Shaping a minibinder for anthranilate 1,2-dioxygenase

Our target is a protein chain from anthranilate 1,2-dioxygenase, a bacterial enzyme that breaks down an aromatic compound.

Here is its sequence: MLENTISQELKNEVEDLLNRYAQCIDNDELESWPEFFTDSCLYRVIPRENEEVGLPAAVMWGDSKGMLEDRIVALRNANVYQVQWYRHIISNPCIQSVSNGEISVQSNYAVFKTCNDGESTVYNVGRYVDLIVREGGVLKFKERSVIFDTHKITTLMVIPI

We start from this helical binder of 69 residues: QSPYEEAEEMKEEVLREAEEFGPLGEKLARRFEQIFDNQFFMIEATGDLSSILKAYEETMEFLEELRNQ

Computed backbone of the complex, before any changes:
Amino acid sequence: MLENTISQELKNEVEDLLNRYAQCIDNDELESWPEFFTDSCLYRVIPRENEEVGLPAAVMWGDSKGMLEDRIVALRNANVYQVQWYRHIISNPCIQSVSNGEISVQSNYAVFKTCNDGESTVYNVGRYVDLIVREGGVLKFKERSVIFDTHKITTLMVIPI
Amino acid sequence: QSPYEEAEEMKEEVLREAEEFGPLGEKLARRFEQIFDNQFFMIEATGDLSSILKAYEETMEFLEELRNQ
Repeated sequence: MLENTISQELKNEVEDLLNRYAQCIDNDELESWPEFFTDSCLYRVIPRENEEVGLPAAVMWGDSKGMLEDRIVALRNANVYQVQWYRHIISNPCIQSVSNGEISVQSNYAVFKTCNDGESTVYNVGRYVDLIVREGGVLKFKERSVIFDTHKITTLMVIPI
Repeated sequence: QSPYEEAEEMKEEVLREAEEFGPLGEKLARRFEQIFDNQFFMIEATGDLSSILKAYEETMEFLEELRNQ
């Protein structure tokens, strides 16, 4: 019965959401990033080591669209971390379940950065654990947990992942 | 007391409380230092401690659960 609720159309819509999210960040369109979320939401960037022991403590955390907007305002006013290019590569999403209007999705990601020296390096790798809802006919994140494997980070994670 | 000083006190308390748990405590301490370092930008830019307080409360609750096992 649950299998009958996971259509190809829904898979395409989920893929579109994830791709547009990544393009938004990579194209430096950060002011639009909070619009991918519901007003009351949860965004967390969690070390894998913490997630493995059930500790949800995060390097980035926000529980409302407003907090996400505040992050972007702070980034733009701080005038730091400029002239770096980011590129998300995202796996096909795996829809885990659809229940009570909520779509649970997991996907893998790798984000590369290219700095002034022209060298592209791994910035961050891990997985997304998402809870997605339909709001006004459009899919949005109610929750996005970014569980990152990259425990040796040579630069701070300031932009959203 | 500045928001930085308040956040640093939270970090120091986590590090201190983690000491009794050996290698697991050392790992948790290193991750909390990473959390602190990555959140400092927002703390300094906005003065808002809600994010670091959330991580602190979660970590201290986790440590208390370990202590009571």

The site spans the target's strand at Val59 to Trp61, the helix carrying Arg71 and Ala74, a polar patch at Glu49 and Asn50, and loops around Leu55 and Met157. The binder meets it with its second and third helices. Every structure and outcome here is computed, and none has been measured. Each mutant is built on the running best and compared with it.

We begin with glutamine in place of Asn38 and aspartate in place of Glu58. Asn38 lies against target Val59, Leu156 and Met157, hydrogen bonding to the Met157 backbone, while Glu58 rests on target Pro56. Predicted affinity is essentially unchanged, so we keep the starting design. Gln38 retains those contacts and adds a backbone bond to target Thr155, and Asp58 also reaches target Ala57. Losses at binder positions 31 and 34 may offset these gains.

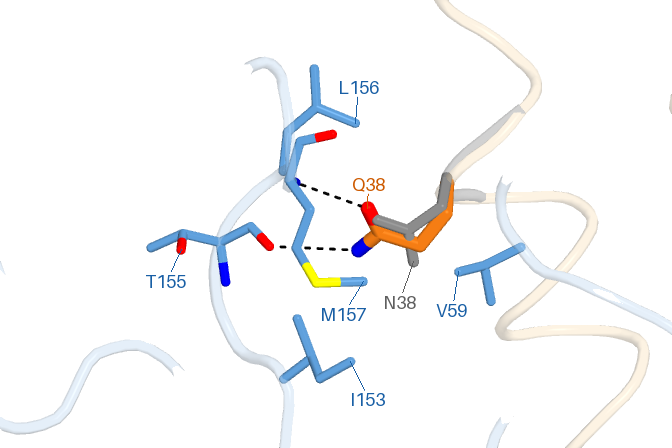
Glutamine in place of Asn38 near target Val59, Thr155 and Met157, with the old side chain gray, the new one orange and the target blue. In every panel, a dashed line is a polar contact in that particular model; a bond that most other predictions lack is treated as absent in the text.

Next come asparagine in place of Leu28, tyrosine in place of Arg31 and tyrosine in place of Asp37. Leu28 and Asp37 only graze the target, whereas Arg31 touches target Pro47 and Asn50 and forms a salt bridge with Glu49. This mutant is a far poorer predicted binder. Tyr31 turns toward target Phe148, His151 and Ile153, and Tyr37 meets Leu156. The binder shifts and Gln39 loses its backbone hydrogen bond, suggesting that the new packing disturbs the wider fit.

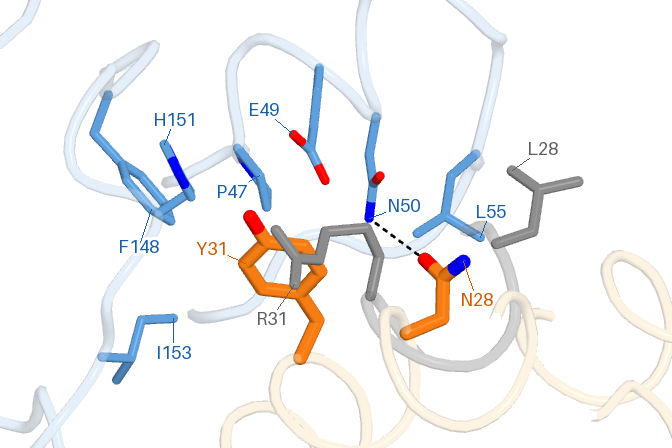
Tyrosine in place of Arg31 and asparagine in place of Leu28, near target Pro47, Glu49, Asn50 and Leu55.

Now take valine in place of Lys27, valine in place of Ile35 and isoleucine in place of Ala45. Ile35 covers target Ala57, Ala58 and Val59, while Lys27 brushes target Glu49 and Ala45 brushes Ala74. The combination is expected to reduce affinity sharply. Val27 makes no lasting contact, Val35 loses Ala58, and Ile45 settles on Ala74 as binder Met42 leaves it. Thinner packing may contribute, as may the modest helix propensity of these beta-branched residues.

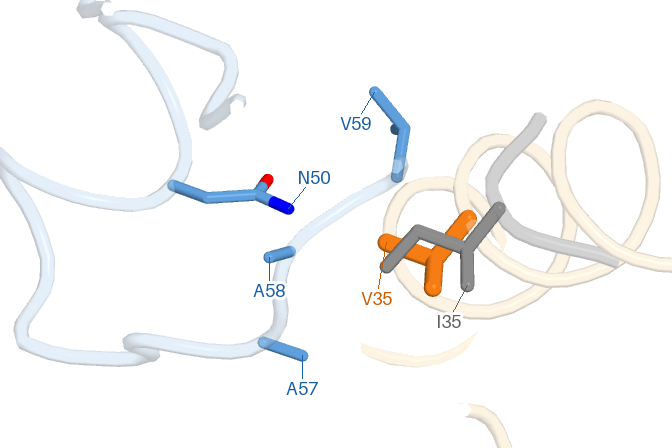
Valine in place of Ile35, beside target Ala57, Ala58 and Val59.

Consider arginine in place of Gln34, tryptophan in place of Glu58 and methionine in place of Phe62. The original residues touch target Phe148, Pro56, and Val53 with Leu55, respectively. By the score, the mutant is markedly inferior. Arg34 pairs with target Glu49 and bonds to the His151 backbone, and Trp58 spreads over Val53, Leu55 and Pro56. However, Met62 has no stable contact and Arg31 loses packing, which may outweigh those additions.

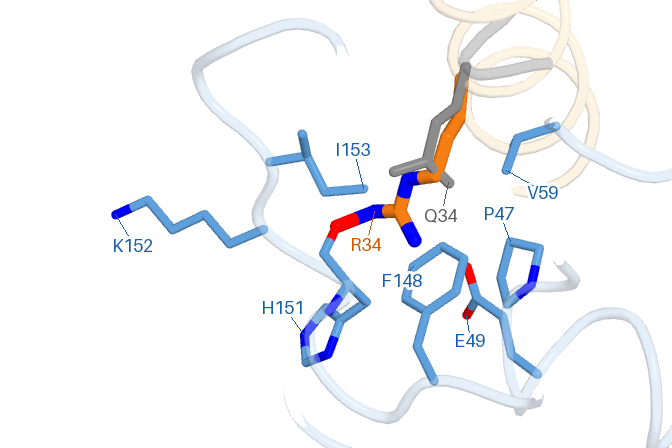
Arginine in place of Gln34, near target Glu49, Phe148 and His151.

Another mutant has phenylalanine in place of Gln34, asparagine in place of Gln39 and aspartate in place of Glu58. Gln34 sits on target Phe148, Gln39 bonds to the backbone of target Ala58, and Glu58 touches Pro56. These substitutions are expected to enhance affinity, and all three enter the running best. Phe34 nestles against target Val59, Ile153 and Met157, while Asn39 hydrogen bonds to both the Val59 backbone and Arg71. Asp58 again adds Ala57. Covering hydrophobic surface beside a well-placed amide plausibly helps, though no substitution is tested alone.

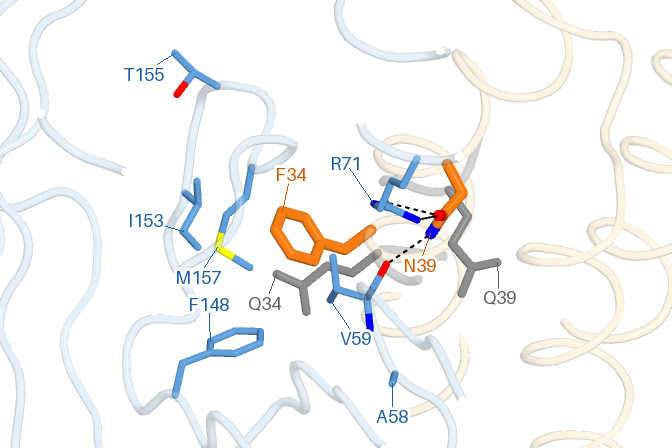
Phenylalanine in place of Gln34 and asparagine in place of Gln39, near target Val59, Arg71, Ile153 and Met157.

From there we try glutamate in place of Phe41 and threonine in place of Ser51. Phe41 contacts target Arg71, Ala74, Leu75, Ala78 and Val158, while Ser51 skims Arg71. The pair is predicted to be damaging. Thr51 finds target Met60, but Glu41 hardly reaches the surface, and Asn39 loses its bond to Arg71. A carboxylate is probably a poor replacement for a ring in this largely nonpolar patch.

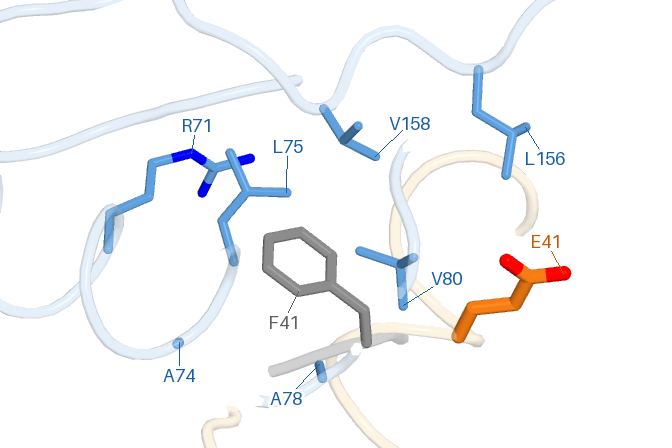
Glutamate in place of Phe41, near target Ala74, Leu75, Ala78 and Val158.

Then we have proline in place of Thr46, threonine in place of Ser51 and tyrosine in place of Phe62. Thr46 rests on target Ala74, Ser51 is close to Arg71, and Phe62 covers the target loop from Val53 to Leu55. The result is a poorer predicted binder. Tyr62 keeps Val53 and Leu55, while Thr51 and Pro46 make only glancing contacts. Proline lacks a backbone hydrogen bond donor and may distort the end of the second helix.

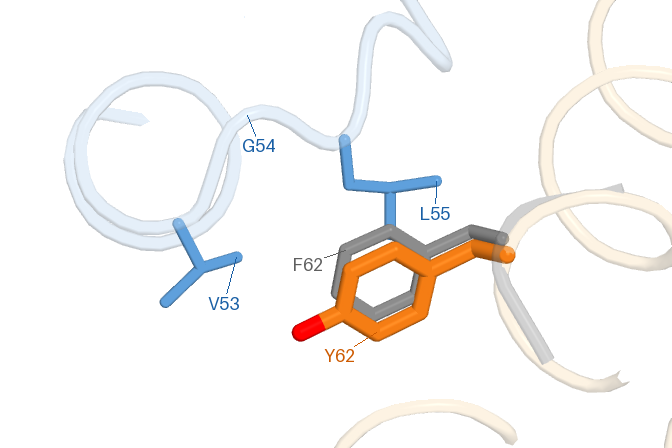
Tyrosine in place of Phe62, beside target Val53, Gly54 and Leu55.

Staying on the third helix, we put asparagine in place of Lys54 and lysine in place of Phe62. Lys54 leans on target Trp61, and Phe62 on the Val53 to Leu55 loop. Affinity is expected to fall steeply. Asn54 still touches Trp61, but Lys62 offers only a hydrogen bond to the Val53 backbone. Uncovering that hydrophobic loop is a likely cost.

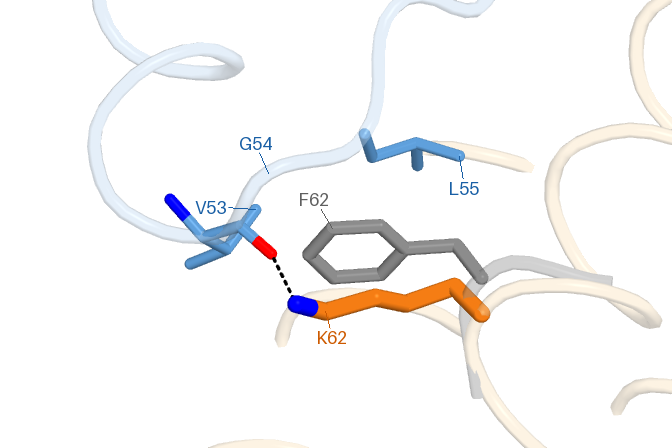
Lysine in place of Phe62, beside target Val53, Gly54 and Leu55.

Here is tryptophan in place of Arg31, with phenylalanine in place of Ala45 and isoleucine in place of Phe62. Arg31 bonds to target Glu49 and Asn50, Ala45 touches Ala74, and Phe62 lies over the Leu55 loop. This design is inferior by the score. Trp31 contacts target Pro47, Val59 and the Ala57 backbone, Phe45 extends to Asn77 and Ala78, and Ile62 meets Leu55 and Pro56. Position 31 gives up its polar partners, and Asn38, Phe41 and Met42 each lose packing, so the added bulk may crowd the interface.

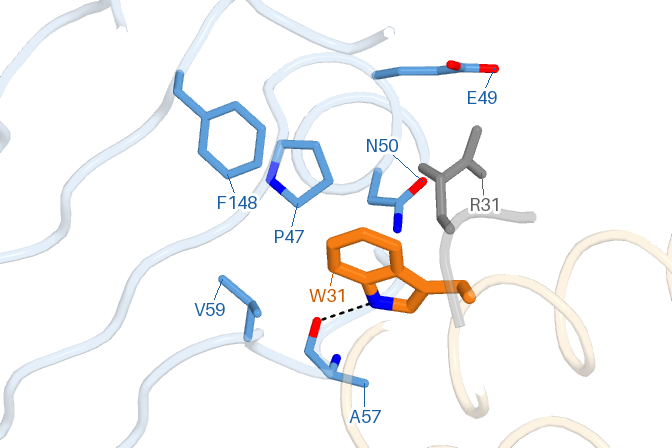
Tryptophan in place of Arg31, near target Pro47, Glu49, Ala57 and Val59.

What about glutamine in place of Arg31, the partner of target Glu49 and Asn50, and glutamine in place of Ser51, which grazes target Arg71? Both together are predicted to be tolerated, with no clear gain, and the running best stands. Gln31 hydrogen bonds to Glu49 and touches Asn50, while Gln51 bonds to the backbone of target Trp61. A neutral polar residue can apparently stand in for the salt bridge in this combination.

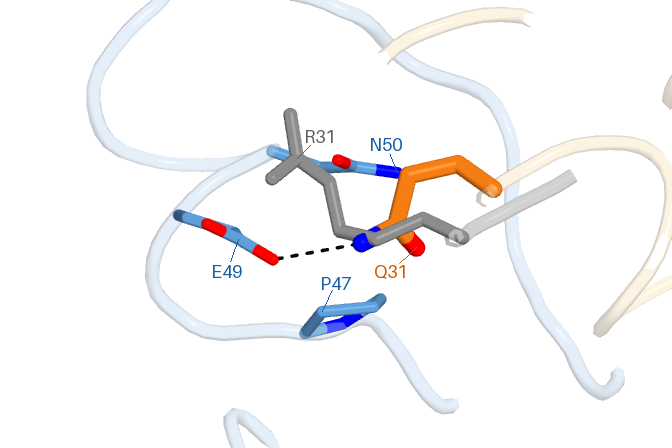
Glutamine in place of Arg31, beside target Pro47, Glu49 and Asn50.

We turn to phenylalanine in place of Arg31, phenylalanine in place of Asn38 and glutamate in place of Asn39. The old residues bond to target Glu49 and Asn50, the Met157 backbone, and the Val59 backbone with Arg71, respectively. The mutant is predicted to be severely damaging. No reliable binding geometry emerges, so new contacts cannot be described. Removing three sets of hydrogen bond donors is a plausible cause.

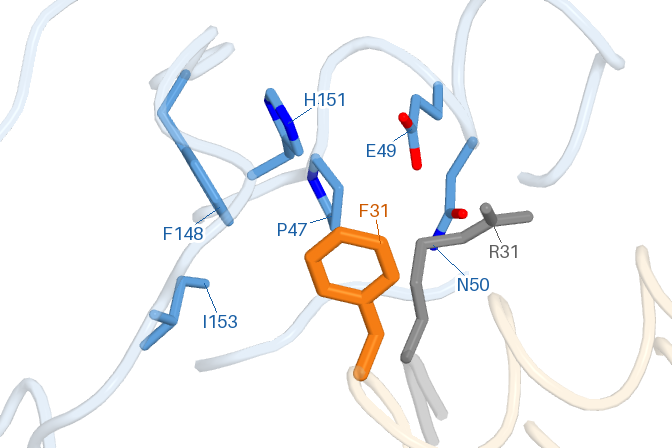
Phenylalanine in place of Arg31, near target Pro47, Glu49 and Asn50.

The same positions now receive lysine in place of Arg31, lysine in place of Asn38 and tyrosine in place of Asn39, replacing those same links to target Glu49, Met157 and Val59. This is a much poorer predicted binder, and its placement is also uncertain. Keeping a positive charge at 31 is not enough, perhaps because larger side chains cannot reproduce the asparagines' close approach to the target backbone.

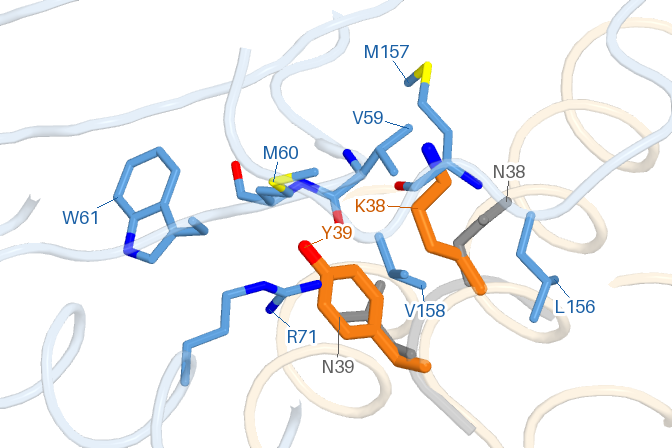
Lysine in place of Asn38 and tyrosine in place of Asn39, overlaid on the earlier design's pose near target Val59, Arg71 and Met157.

Facing the target helix, we put valine in place of Phe41 and glutamine in place of Met42. Both old residues touch target Arg71 and Ala74, and Phe41 also reaches Leu75, Ala78 and Val158. The change is expected to reduce affinity greatly. Val41 holds only Ala74 and Ala78, and Gln42 bonds to Arg71 but leaves Ala74. One hydrogen bond seems to be poor compensation for so much nonpolar contact.

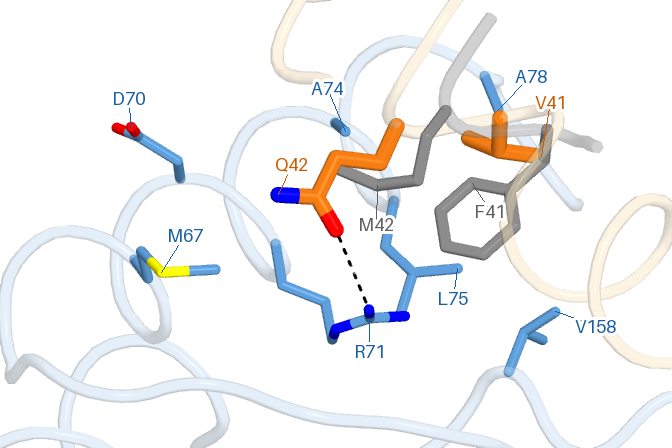
Valine in place of Phe41 and glutamine in place of Met42, near target Arg71, Ala74, Leu75 and Val158.

Now comes leucine in place of Phe34, which touches target Val59, Ile153 and Met157, and leucine in place of Thr46, which touches target Ala74. By the score the two designs are about level, and we carry neither substitution forward. Leu34 keeps Val59 and Ile153 and trades Met157 for Phe148, while Leu46 adds target Asp70. This suggests that hydrophobic character matters more at 34 than a ring does.

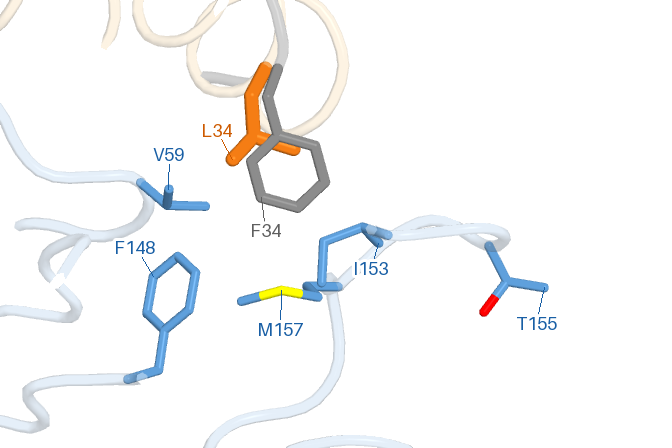
Leucine in place of Phe34, among target Val59, Phe148, Ile153 and Met157.

We revisit threonine in place of Ser51 and tyrosine in place of Phe62, this time retaining Thr46. Ser51 just reaches target Arg71, and Phe62 covers Val53 to Leu55. The pair is predicted to be advantageous and joins the running best. Thr51 bonds to the backbone of target Trp61, Tyr62 lies on Leu55 and Pro56, and binder Lys27 gains a salt bridge with target Glu49. The pair shares the credit, and since the earlier version differed only by Pro46, that proline accounts for its predicted loss.

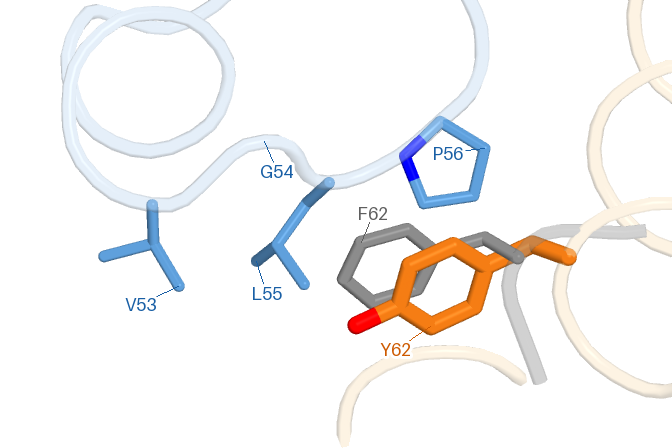
Tyrosine in place of Phe62, near target Val53, Leu55 and Pro56.

Take threonine in place of Arg31, which bonds to target Glu49 and Asn50, and tryptophan in place of Thr51, which bonds to the target Trp61 backbone. Predicted binding is poorer. Thr31 keeps the Asn50 bond but cannot form a salt bridge, and Lys27 loses its own. Trp51 moves onto target Arg71 and Ala74 while Asn39 loses its Arg71 bond, so the large ring may disrupt its neighbor.

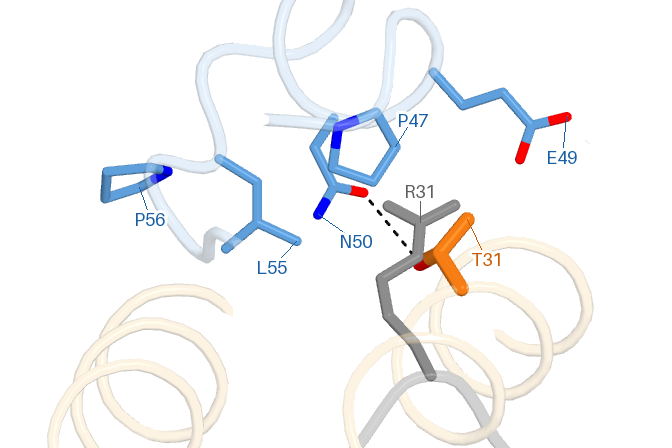
Threonine in place of Arg31, near target Pro47, Glu49 and Asn50.

The best design overall therefore carries Phe34, Asn39, Thr51, Asp58 and Tyr62. It is a better predicted binder than the starting design, with a confidently modelled interface.

Its sequence is: QSPYEEAEEMKEEVLREAEEFGPLGEKLARRFEFIFDNNFFMIEATGDLSTILKAYEDTMEYLEELRNQ

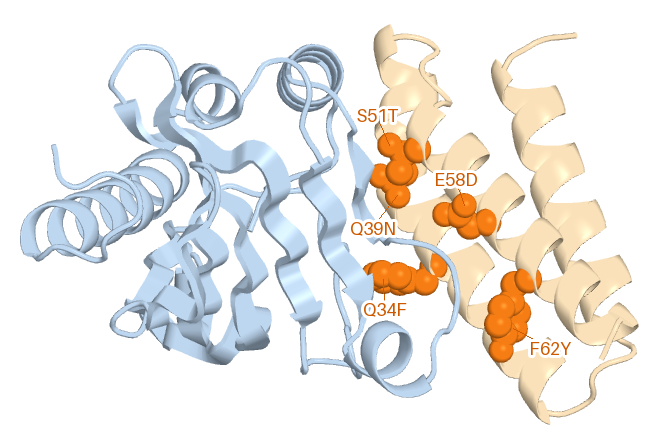
The final complex, with the target pale blue, the binder pale orange and the side chains that differ from the start as orange spheres.

So what does this target want? Most substitutions came in groups, so these preferences are inferences. The predictions favor a hydrophobic core on the binder's second helix: phenylalanine or leucine at 34 against target Val59 and Ile153, Ile35 over target Ala57 to Val59, and Phe41 with Met42 against the target helix. Between them, they favor amides at 38 and 39 that hydrogen bond to the target backbone. At the edges, they favor arginine or glutamine at 31 facing target Glu49, threonine at 51 by the target Trp61 backbone, and an aromatic ring at 62, with tyrosine in the best design, over target Leu55.

They disfavor proline at 46, small or charged residues at 41, methionine or lysine at 62, aromatic rings at 31, and bulky or charged replacements for both asparagines. Extra contacts alone seldom improve predicted affinity when they disturb the ones already in place.